# Mutations in a nanobody designed against RsfS

The target was ribosomal silencing factor RsfS from the Bacteroidota/Chlorobiota group.

Target sequence: MKPRSSKTLAINIAKIASEKLASTILILELKNVESAPADYFVICSTHSQPQTKSVFDEIYYQIKNLGITLPKIEGLDSLDWILLDYFDVVVHVMTEEARNFYKLEKLWSDAKFFTLDEENKPISFKRENLKKMFSAPTV

Starting nanobody sequence: QVQLVESGGGLVQSGDSLRLSCTASGRSGRILIMGWYRQAPGKRRELVADILGDRLTRYADSVKGRFTISRDNTKDTVYLQMNSLKPEDTAVYYCNAFVARDLEEYWGKGTQVTVSS

Predicted starting complex, target first:
């Protein structure tokens, strides 16, 4: 079914990323953030450049098949950080290294944050818990 | 290896405008972020504005509504239009670029902006 809203599009994209085993999936609602360039960001992490490509390919394919206007794409030449700009929704598929280097969530700290629960449903996420997501031990 | 060359700095009076530009050369991949930082004497370098891709702009609160960042990707050039300048805007302004390939960040040498009252 074609998404009718930017929120539904963002959630669909996050679900696709989850199905492709992307990690640290966050949805940032920017509607009430002054001068924000979009309604939503969807941000997810990958463990490798090949996974980044795989996640990107699946998002691109599935969203195109829903009849959504094709996004502007940046970063295909490096695969460390691919941006899919659907105008109202901007998707960031990033290796863990790129994600930790830039910490986009920290730069947009006034956003409302959501993640997906075990049933791929959006649940609210408190910004102060971001440190737990990025500073967790590797053991 | 990317080199960044800033231009457009100078001495102006409060209320004046300036336009900074910065051109990147020597890149081997897409420059994902271009932007401007500034450092006043005795202060830490702080973000002024940056642009991710060709339209995803971000501004420091102190410059919102007065400064506009824009980018011409065909020339690898970023611009900062600075309107309604205040003495508090006095600083060295540094161009910054991020190339996502290998997570490489580059800095210009800086251009002085001085705003007298």
């Amino acid at each position: 079914m074609k998404p009718r809203s930017s929120k539904t599009l963002a959630i669909n994209i996050a679900k696709i990323a989850s199905e492709k085993l992307a990690s640290t999936i966050l949805i940032l609602e920017l509607k009430n953030v002054e001068s924000a360039p979009a309604d939503y960001f969807v941000i997810c992490s990958t463990h490798s450049q090949p996974q980044t490509k795989s996640v990107f390919d699946e998002i691109y394919y599935q969203i195109k098949n829903l009849g959504i206007t094709l996004p502007k794409i940046e970063g295909l030449d490096s695969l460390d950080w691919i941006l899919l700009d659907y105008f109202d929704v901007v998707v960031h598929v990033m290796t863990e290294e790129a994600r930790n280097f830039y910490k986009l969530e920290k730069l947009w700290s006034d956003a409302k944050f959501f993640t997906l629960d075990e049933e791929n449903k959006p649940i609210s996420f408190k910004r102060e818990n971001l440190k737990k997501m990025f500073s967790a031990p590797t053991v | 290896q990317v080199q960044l060359v800033e231009s457009g700095g100078g001495l102006v009076q409060s209320g004046d405008s300036l336009r900074l530009s910065c051109t990147a050369s020597g890149r081997s991949g897409r420059i994902l972020i271009m932007g401007w930082y500034r450092q006043a004497p005795g202060k830490r370098r702080e973000l002024v504005a940056d642009i991710l891709g060709d339209r995803l702009t971000r501004y420091a609160d102190s410059v919102k509504g007065r400064f506009t960042i824009s980018r011409d990707n065909t020339k690898d050039t970023v611009y900062l239009q600075m309107n309604s300048l205040k003495p508090e805007d006095t600083a060295v302004y540094y161009c910054n670029a991020f190339v996502a390939r290998d997570l490489e960040e580059y800095w210009g040498k800086g251009t002085q902006v001085t705003v007298s009252s």

All structures and binding outcomes described here were computed rather than measured.

## Trial 1: p.Ile33Trp + p.Asp54Asn + p.Ala100Asp

Once p.Ile33Trp + p.Asp54Asn + p.Ala100Asp were made, the binder was predicted to grip RsfS more loosely than the template (the best design so far, here the starting nanobody). Binder Ile33 in CDR1 had rested against target Trp81 and Tyr102, Asp54 in CDR2 had paired with target Lys72, and Ala100 in CDR3 had grazed target Ser78 and Asp80. The variant had no reliable pose and was dropped. Crowding, a lost salt bridge or repulsion between acids could each have contributed.

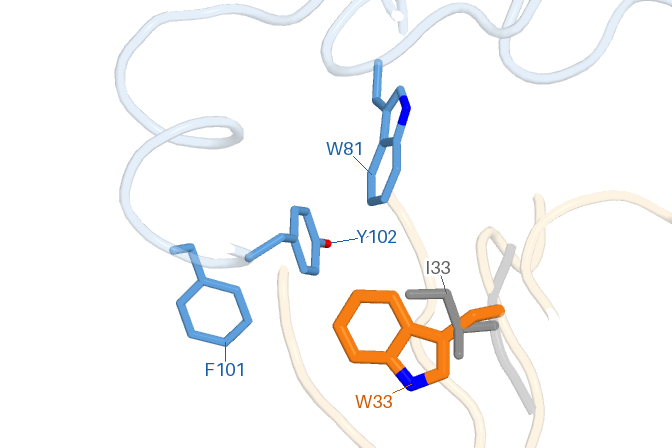
Close-up of p.Ile33Trp, with the old side chain gray, the new one orange, and target Trp81, Phe101 and Tyr102 blue. Only one of the repeated predictions is pictured each time, with dashes for its possible hydrogen bonds; the description keeps to bonds found in a majority of the models.

## Trial 2: p.Leu52Val + p.Thr57Ser

With p.Leu52Val + p.Thr57Ser in CDR2, the binder was predicted to underperform the template, which stayed unchanged. Binder Leu52 had packed against target Trp81 and Leu83, while Thr57 only brushed target Pro37 and Trp108. Valine may have been too short for that hydrophobic patch, but the variant could not be placed confidently and neither mutation was tested alone.

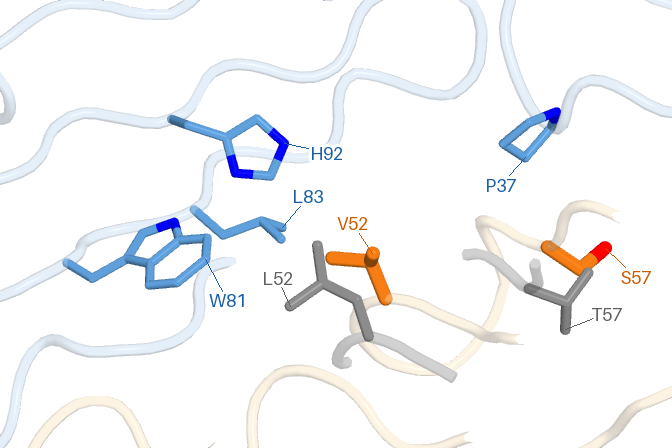
The p.Leu52Val + p.Thr57Ser sites with target Pro37, Trp81, Leu83 and His92.

## Trial 3: p.Asp54Glu

The complex with the p.Asp54Glu variant was modelled as tighter, making it the new template. Binder Glu54 kept the salt bridge to target Lys72 and remained near target Glu74, but no longer packed against the lysine or sat close to target Asp85. The extra methylene plausibly preserved the attraction while easing one repulsion.

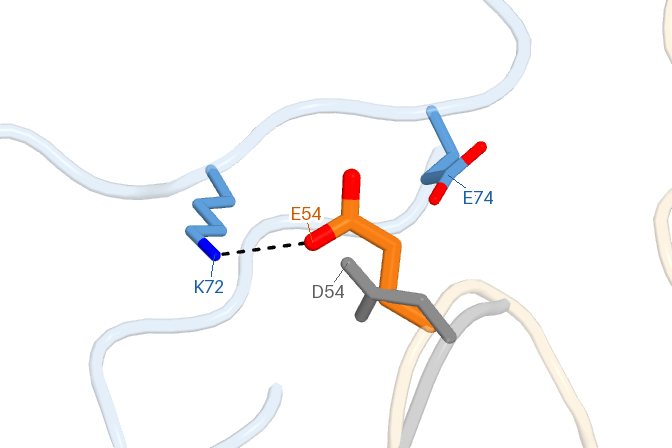
Close-up of p.Asp54Glu with target Lys72 and Glu74.

## Trial 4: p.Gly29Phe

The prediction flagged p.Gly29Phe as probably indistinguishable from the template, and it was not adopted here. In CDR1, binder Gly29 had skimmed target Asp77, whereas phenylalanine packed against it. A charged carboxylate offers a ring little hydrophobic surface, which may explain why the added contact made no clear difference.

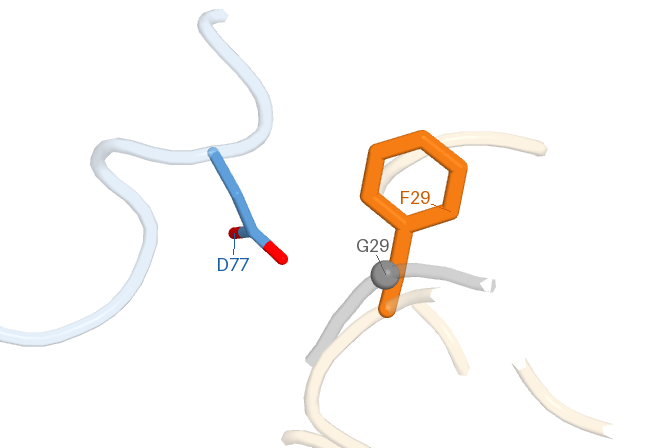
Close-up of p.Gly29Phe with target Asp77.

## Trial 5: p.Gly29Phe + p.Asp50Glu + p.Arg101Lys

After p.Gly29Phe + p.Asp50Glu + p.Arg101Lys, the binder was expected to hold RsfS more tightly, and all three joined the template. Binder Phe29 again lay against target Asp77. In CDR2, Glu50 hydrogen-bonded to target Tyr102, which the shorter aspartate had scarcely reached. In CDR3, Lys101 kept arginine's packing against target Ser78 but lost its hydrogen bond to the target Asp77 backbone. No single mutation could be credited.

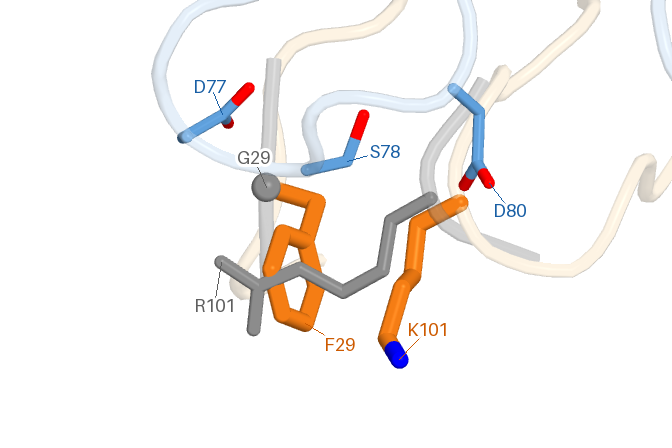
The p.Arg101Lys + p.Gly29Phe sites with target Asp77, Ser78 and Asp80.

## Trial 6: p.Asp102Glu

With p.Asp102Glu in place, the binder appeared to match the template in predicted binding, so the template stood. Either acid at this CDR3 position made only glancing contact with target Asp80, and the charge was unchanged.

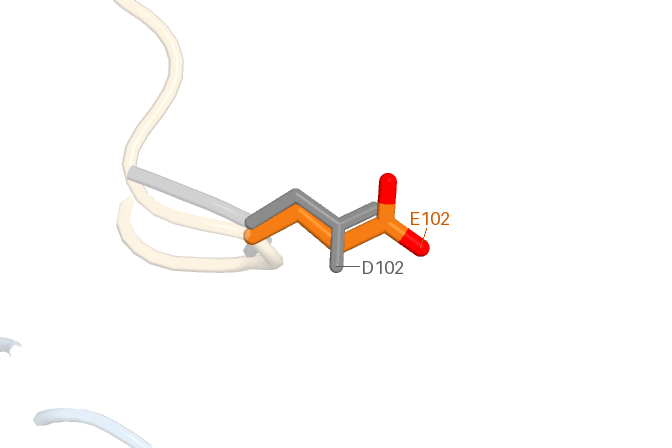
Close-up of p.Asp102Glu, with no target residue near enough to draw.

## Trial 7: p.Ile33Gly + p.Arg55Met + p.Thr57Ala

The p.Ile33Gly + p.Arg55Met + p.Thr57Ala complex was computed to be far looser than the template's and was discarded. Binder Arg55 in CDR2 had formed a salt bridge with target Asp85, hydrogen-bonded to the backbone of target Pro37 and Phe87, and packed against the latter. Methionine cannot supply those polar interactions, and glycine removed the side chain that had met target Trp81 and Tyr102. These losses probably outweighed that of the lightly engaged binder Thr57, although no dependable pose emerged.

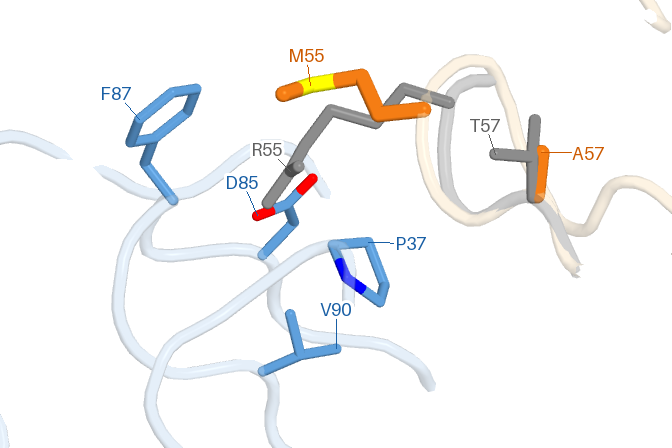
The p.Arg55Met + p.Thr57Ala sites, laid onto the template's pose, with target Pro37, Asp85, Phe87 and Val90.

## Trial 8: p.Ile33Pro + p.Arg55Lys

Modelling flagged p.Ile33Pro + p.Arg55Lys as probably far looser than the template, which was retained. Lysine kept the charge but lacked arginine's broad guanidinium group, which can donate hydrogen bonds in several directions. Proline may also have distorted CDR1 beside target Trp81 and Tyr102. The variant had no trustworthy pose, and the two effects could not be separated.

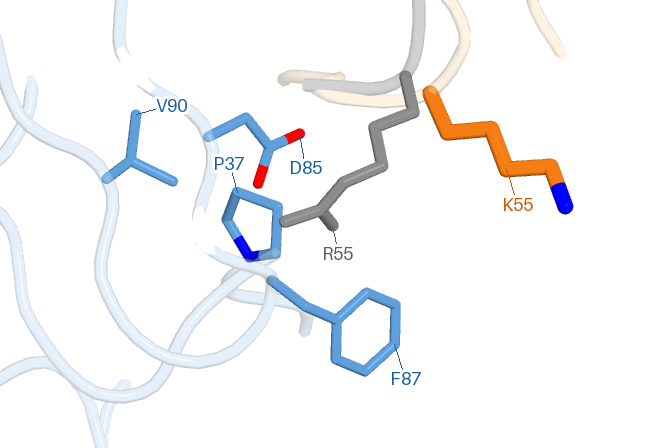
The p.Arg55Lys site, laid onto the template's pose, with target Pro37, Asp85, Phe87 and Val90.

## Trial 9: p.Glu104Gln

Once p.Glu104Gln was made, the predicted grip was about as tight as the template's, and the mutation was set aside. Neither side chain at this CDR3 position touched the target consistently, so removing the charge presumably mattered little.

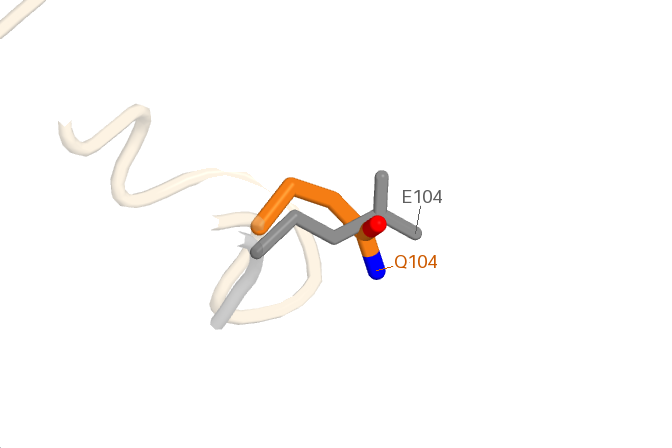
Close-up of p.Glu104Gln, with no target residue within drawing range.

## Trial 10: p.Phe29Trp + p.Gly53His + p.Leu103Tyr

Carrying p.Phe29Trp + p.Gly53His + p.Leu103Tyr, the binder was predicted to fall far short of the template, and none was kept. Binder Phe29 had rested on target Asp77, Gly53 in CDR2 had grazed target Glu74, and Leu103 in CDR3 had lain against Glu97 and Ala98 in a target helix. Every replacement added bulk, suggesting crowding, but there was no reliable pose in which to locate it.

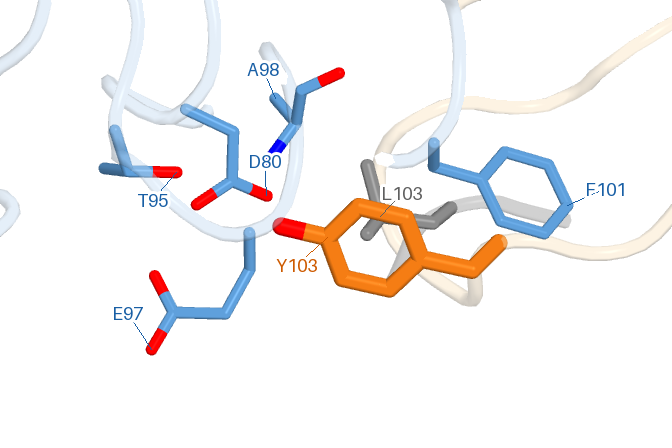
Close-up of p.Leu103Tyr with target Asp80, Thr95, Glu97, Ala98 and Phe101.

## Trial 11: p.Leu52Ile + p.Arg58Tyr

The p.Leu52Ile + p.Arg58Tyr variant formed a tighter predicted complex and became the template. In CDR2, binder Ile52 traded leucine's packing against target Trp81 for light contacts with target Trp81, Leu83, Tyr102 and Leu104. Binder Tyr58 lay against target Leu107 and Trp108 as arginine had, and a neutral ring may have suited that hydrophobic surface better.

Elsewhere, binder framework Lys64 gained packing against target Glu34 and a hydrogen bond to its backbone, while binder Arg30 lost a backbone hydrogen bond to target Asp77. The gain could be assigned only to the pair.

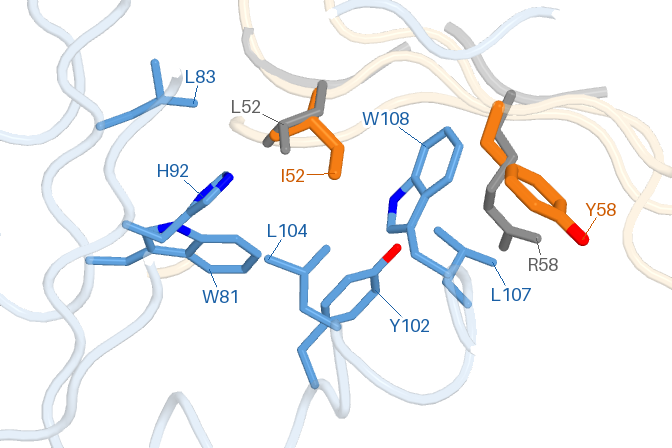
The p.Leu52Ile + p.Arg58Tyr sites with target residues including Trp81, Leu83, Leu107 and Trp108.

## Trial 12: p.Arg30Gly + p.Ile33Val + p.Phe98Tyr

The prediction marked p.Arg30Gly + p.Ile33Val + p.Phe98Tyr as probably much looser than the template, and the set was rejected. Glycine removed the side chain that linked binder Arg30 in CDR1 to target Glu74 by a salt bridge. Valine shortened the group facing target Trp81 and Tyr102, and tyrosine added a hydroxyl where binder Phe98 in CDR3 had met target Trp81 and Phe101. Any of these could have hurt, and the variant's placement remained uncertain.

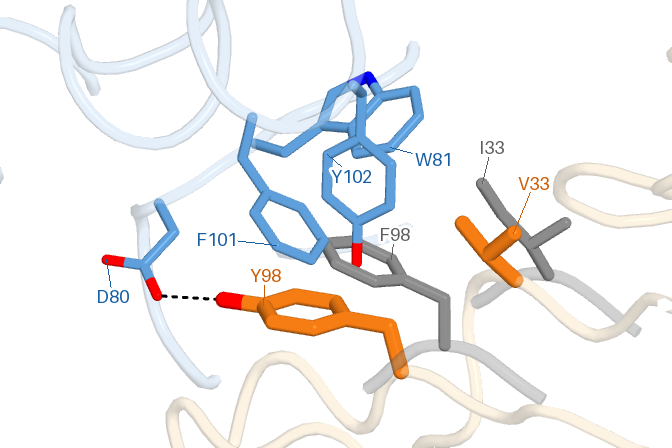
The p.Phe98Tyr + p.Ile33Val sites with target Asp80, Trp81, Phe101 and Tyr102.

## Trial 13: p.Leu56Tyr

After p.Leu56Tyr, the binder was expected to grip far more loosely than the template, so leucine stayed. Binder Leu56 in CDR2 had nestled among target Pro37, Leu83 and Val90. This mutation alone left no convincing pose, suggesting that the nonpolar pocket could not accept a larger ring with a polar tip.

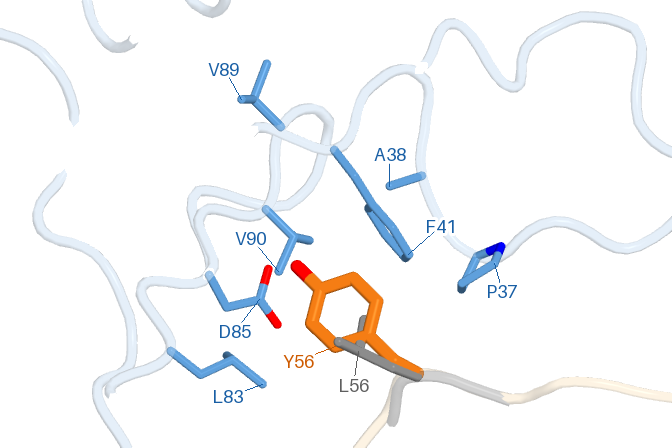
The p.Leu56Tyr site, laid onto the template's pose, with target residues including Pro37, Leu83 and Val90.

## Trial 14: p.Glu50Asp + p.Asp102Glu

With p.Glu50Asp + p.Asp102Glu in place, the binder was predicted to match the template and did not replace it. Binder position 50 lost its hydrogen bond to target Tyr102, while binder Glu102 gained a backbone hydrogen bond to target Asp80 and binder Ile52 settled against target Trp81. Either the lost bond mattered little or the new contacts offset it.

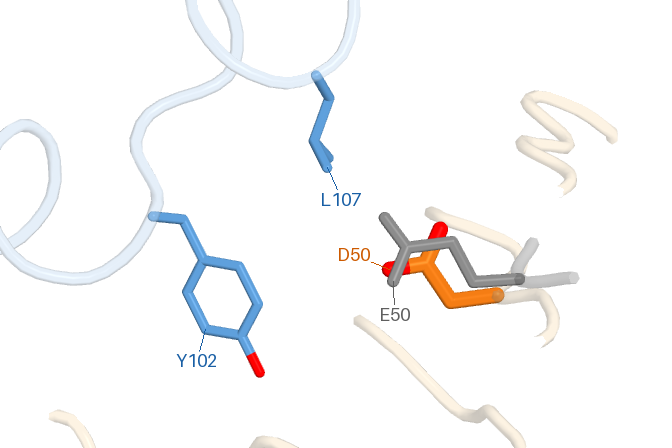
Close-up of p.Glu50Asp with target Tyr102 and Leu107.

## Trial 15: p.Tyr58Ile + p.Phe98Tyr + p.Ala100Asn

The p.Tyr58Ile + p.Phe98Tyr + p.Ala100Asn complex was modelled as far weaker than the template's and was dropped. Binder Ile58 and Tyr98 kept their predecessors' packing partners. Binder Asn100 added hydrogen bonds to target Ser78 and the backbone of target Trp81, and packed against that tryptophan.

However, binder Glu54 lost a backbone hydrogen bond to target Glu74, binder Leu56 its packing against target Leu83, and binder Lys64 its bond to the target Glu34 backbone. Local gains may have come at the expense of the overall fit.

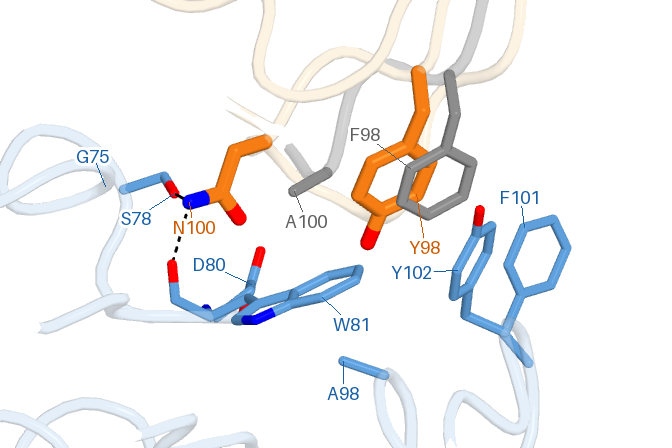
The p.Ala100Asn + p.Phe98Tyr sites with target residues including Ser78, Trp81 and Phe101.

## Trial 16: p.Ser28Ile + p.Asp102Glu + p.Glu104Gln

Modelling flagged p.Ser28Ile + p.Asp102Glu + p.Glu104Gln as probably tighter than the template, and all three were kept. Binder Glu102 again made a backbone hydrogen bond to target Asp80, whereas binder positions 28 (CDR1) and 104 had no lasting target contact before or after. Both CDR3 mutations had been neutral alone on an earlier template, and the contacts did not fully explain the gain.

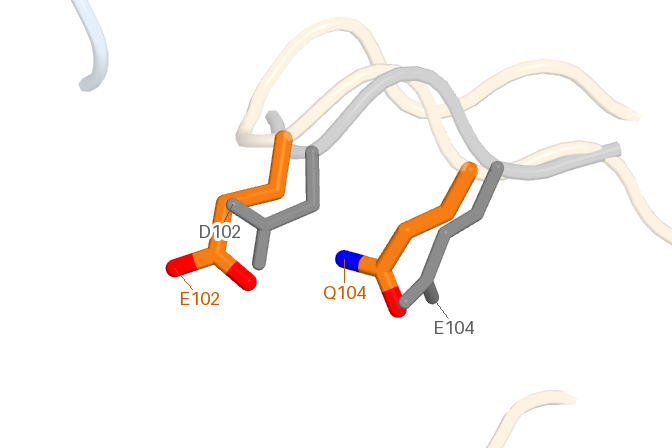
The p.Asp102Glu + p.Glu104Gln sites, with no target residue close enough to show.

## The resulting design

The trial 16 variant was the best overall, with a confidently modelled interface and far better predicted binding than the start. It carried p.Ser28Ile + p.Gly29Phe + p.Asp50Glu + p.Leu52Ile + p.Asp54Glu + p.Arg58Tyr + p.Arg101Lys + p.Asp102Glu + p.Glu104Gln.

Final sequence: QVQLVESGGGLVQSGDSLRLSCTASGRIFRILIMGWYRQAPGKRRELVAEIIGERLTYYADSVKGRFTISRDNTKDTVYLQMNSLKPEDTAVYYCNAFVAKELQEYWGKGTQVTVSS

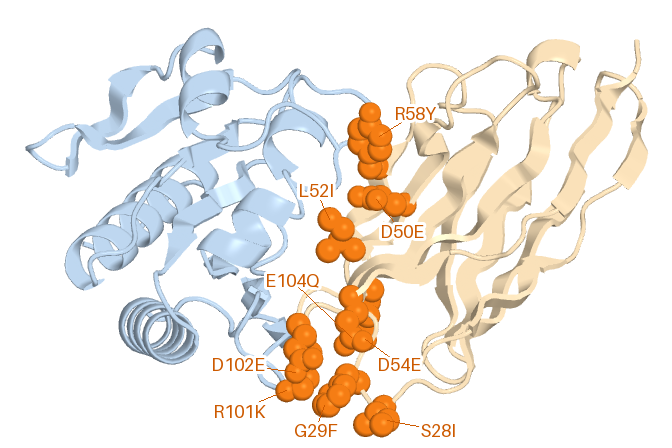
The whole final complex, with the target pale blue, the binder pale orange and side chains that differ from the start as orange spheres.

## What RsfS wants from a binder

The predictions favored a hydrophobic cluster of binder Leu32, Ile33, Ile52 and Phe98 around target Trp81, extending to target Phe101 and Tyr102. Beside it, they favored leucine at binder position 56 against target Pro37, Leu83 and Val90. The best design also placed Tyr58 on target Leu107 and Trp108, and Leu103 along target Glu97, Ala98 and Phe101.

Among polar contacts, the clearest predicted preference was glutamate over aspartate at binder position 54, facing target Lys72. Favored designs also retained Arg55 for target Asp85 and nearby backbone, and Arg30 for target Glu74, though neither arginine was mutated alone.

The predictions argued against tyrosine at binder position 56, and against every combination that replaced binder Ile33, Arg55 or Phe98. They favored modest changes that preserved the existing fit over extra contacts that disturbed it.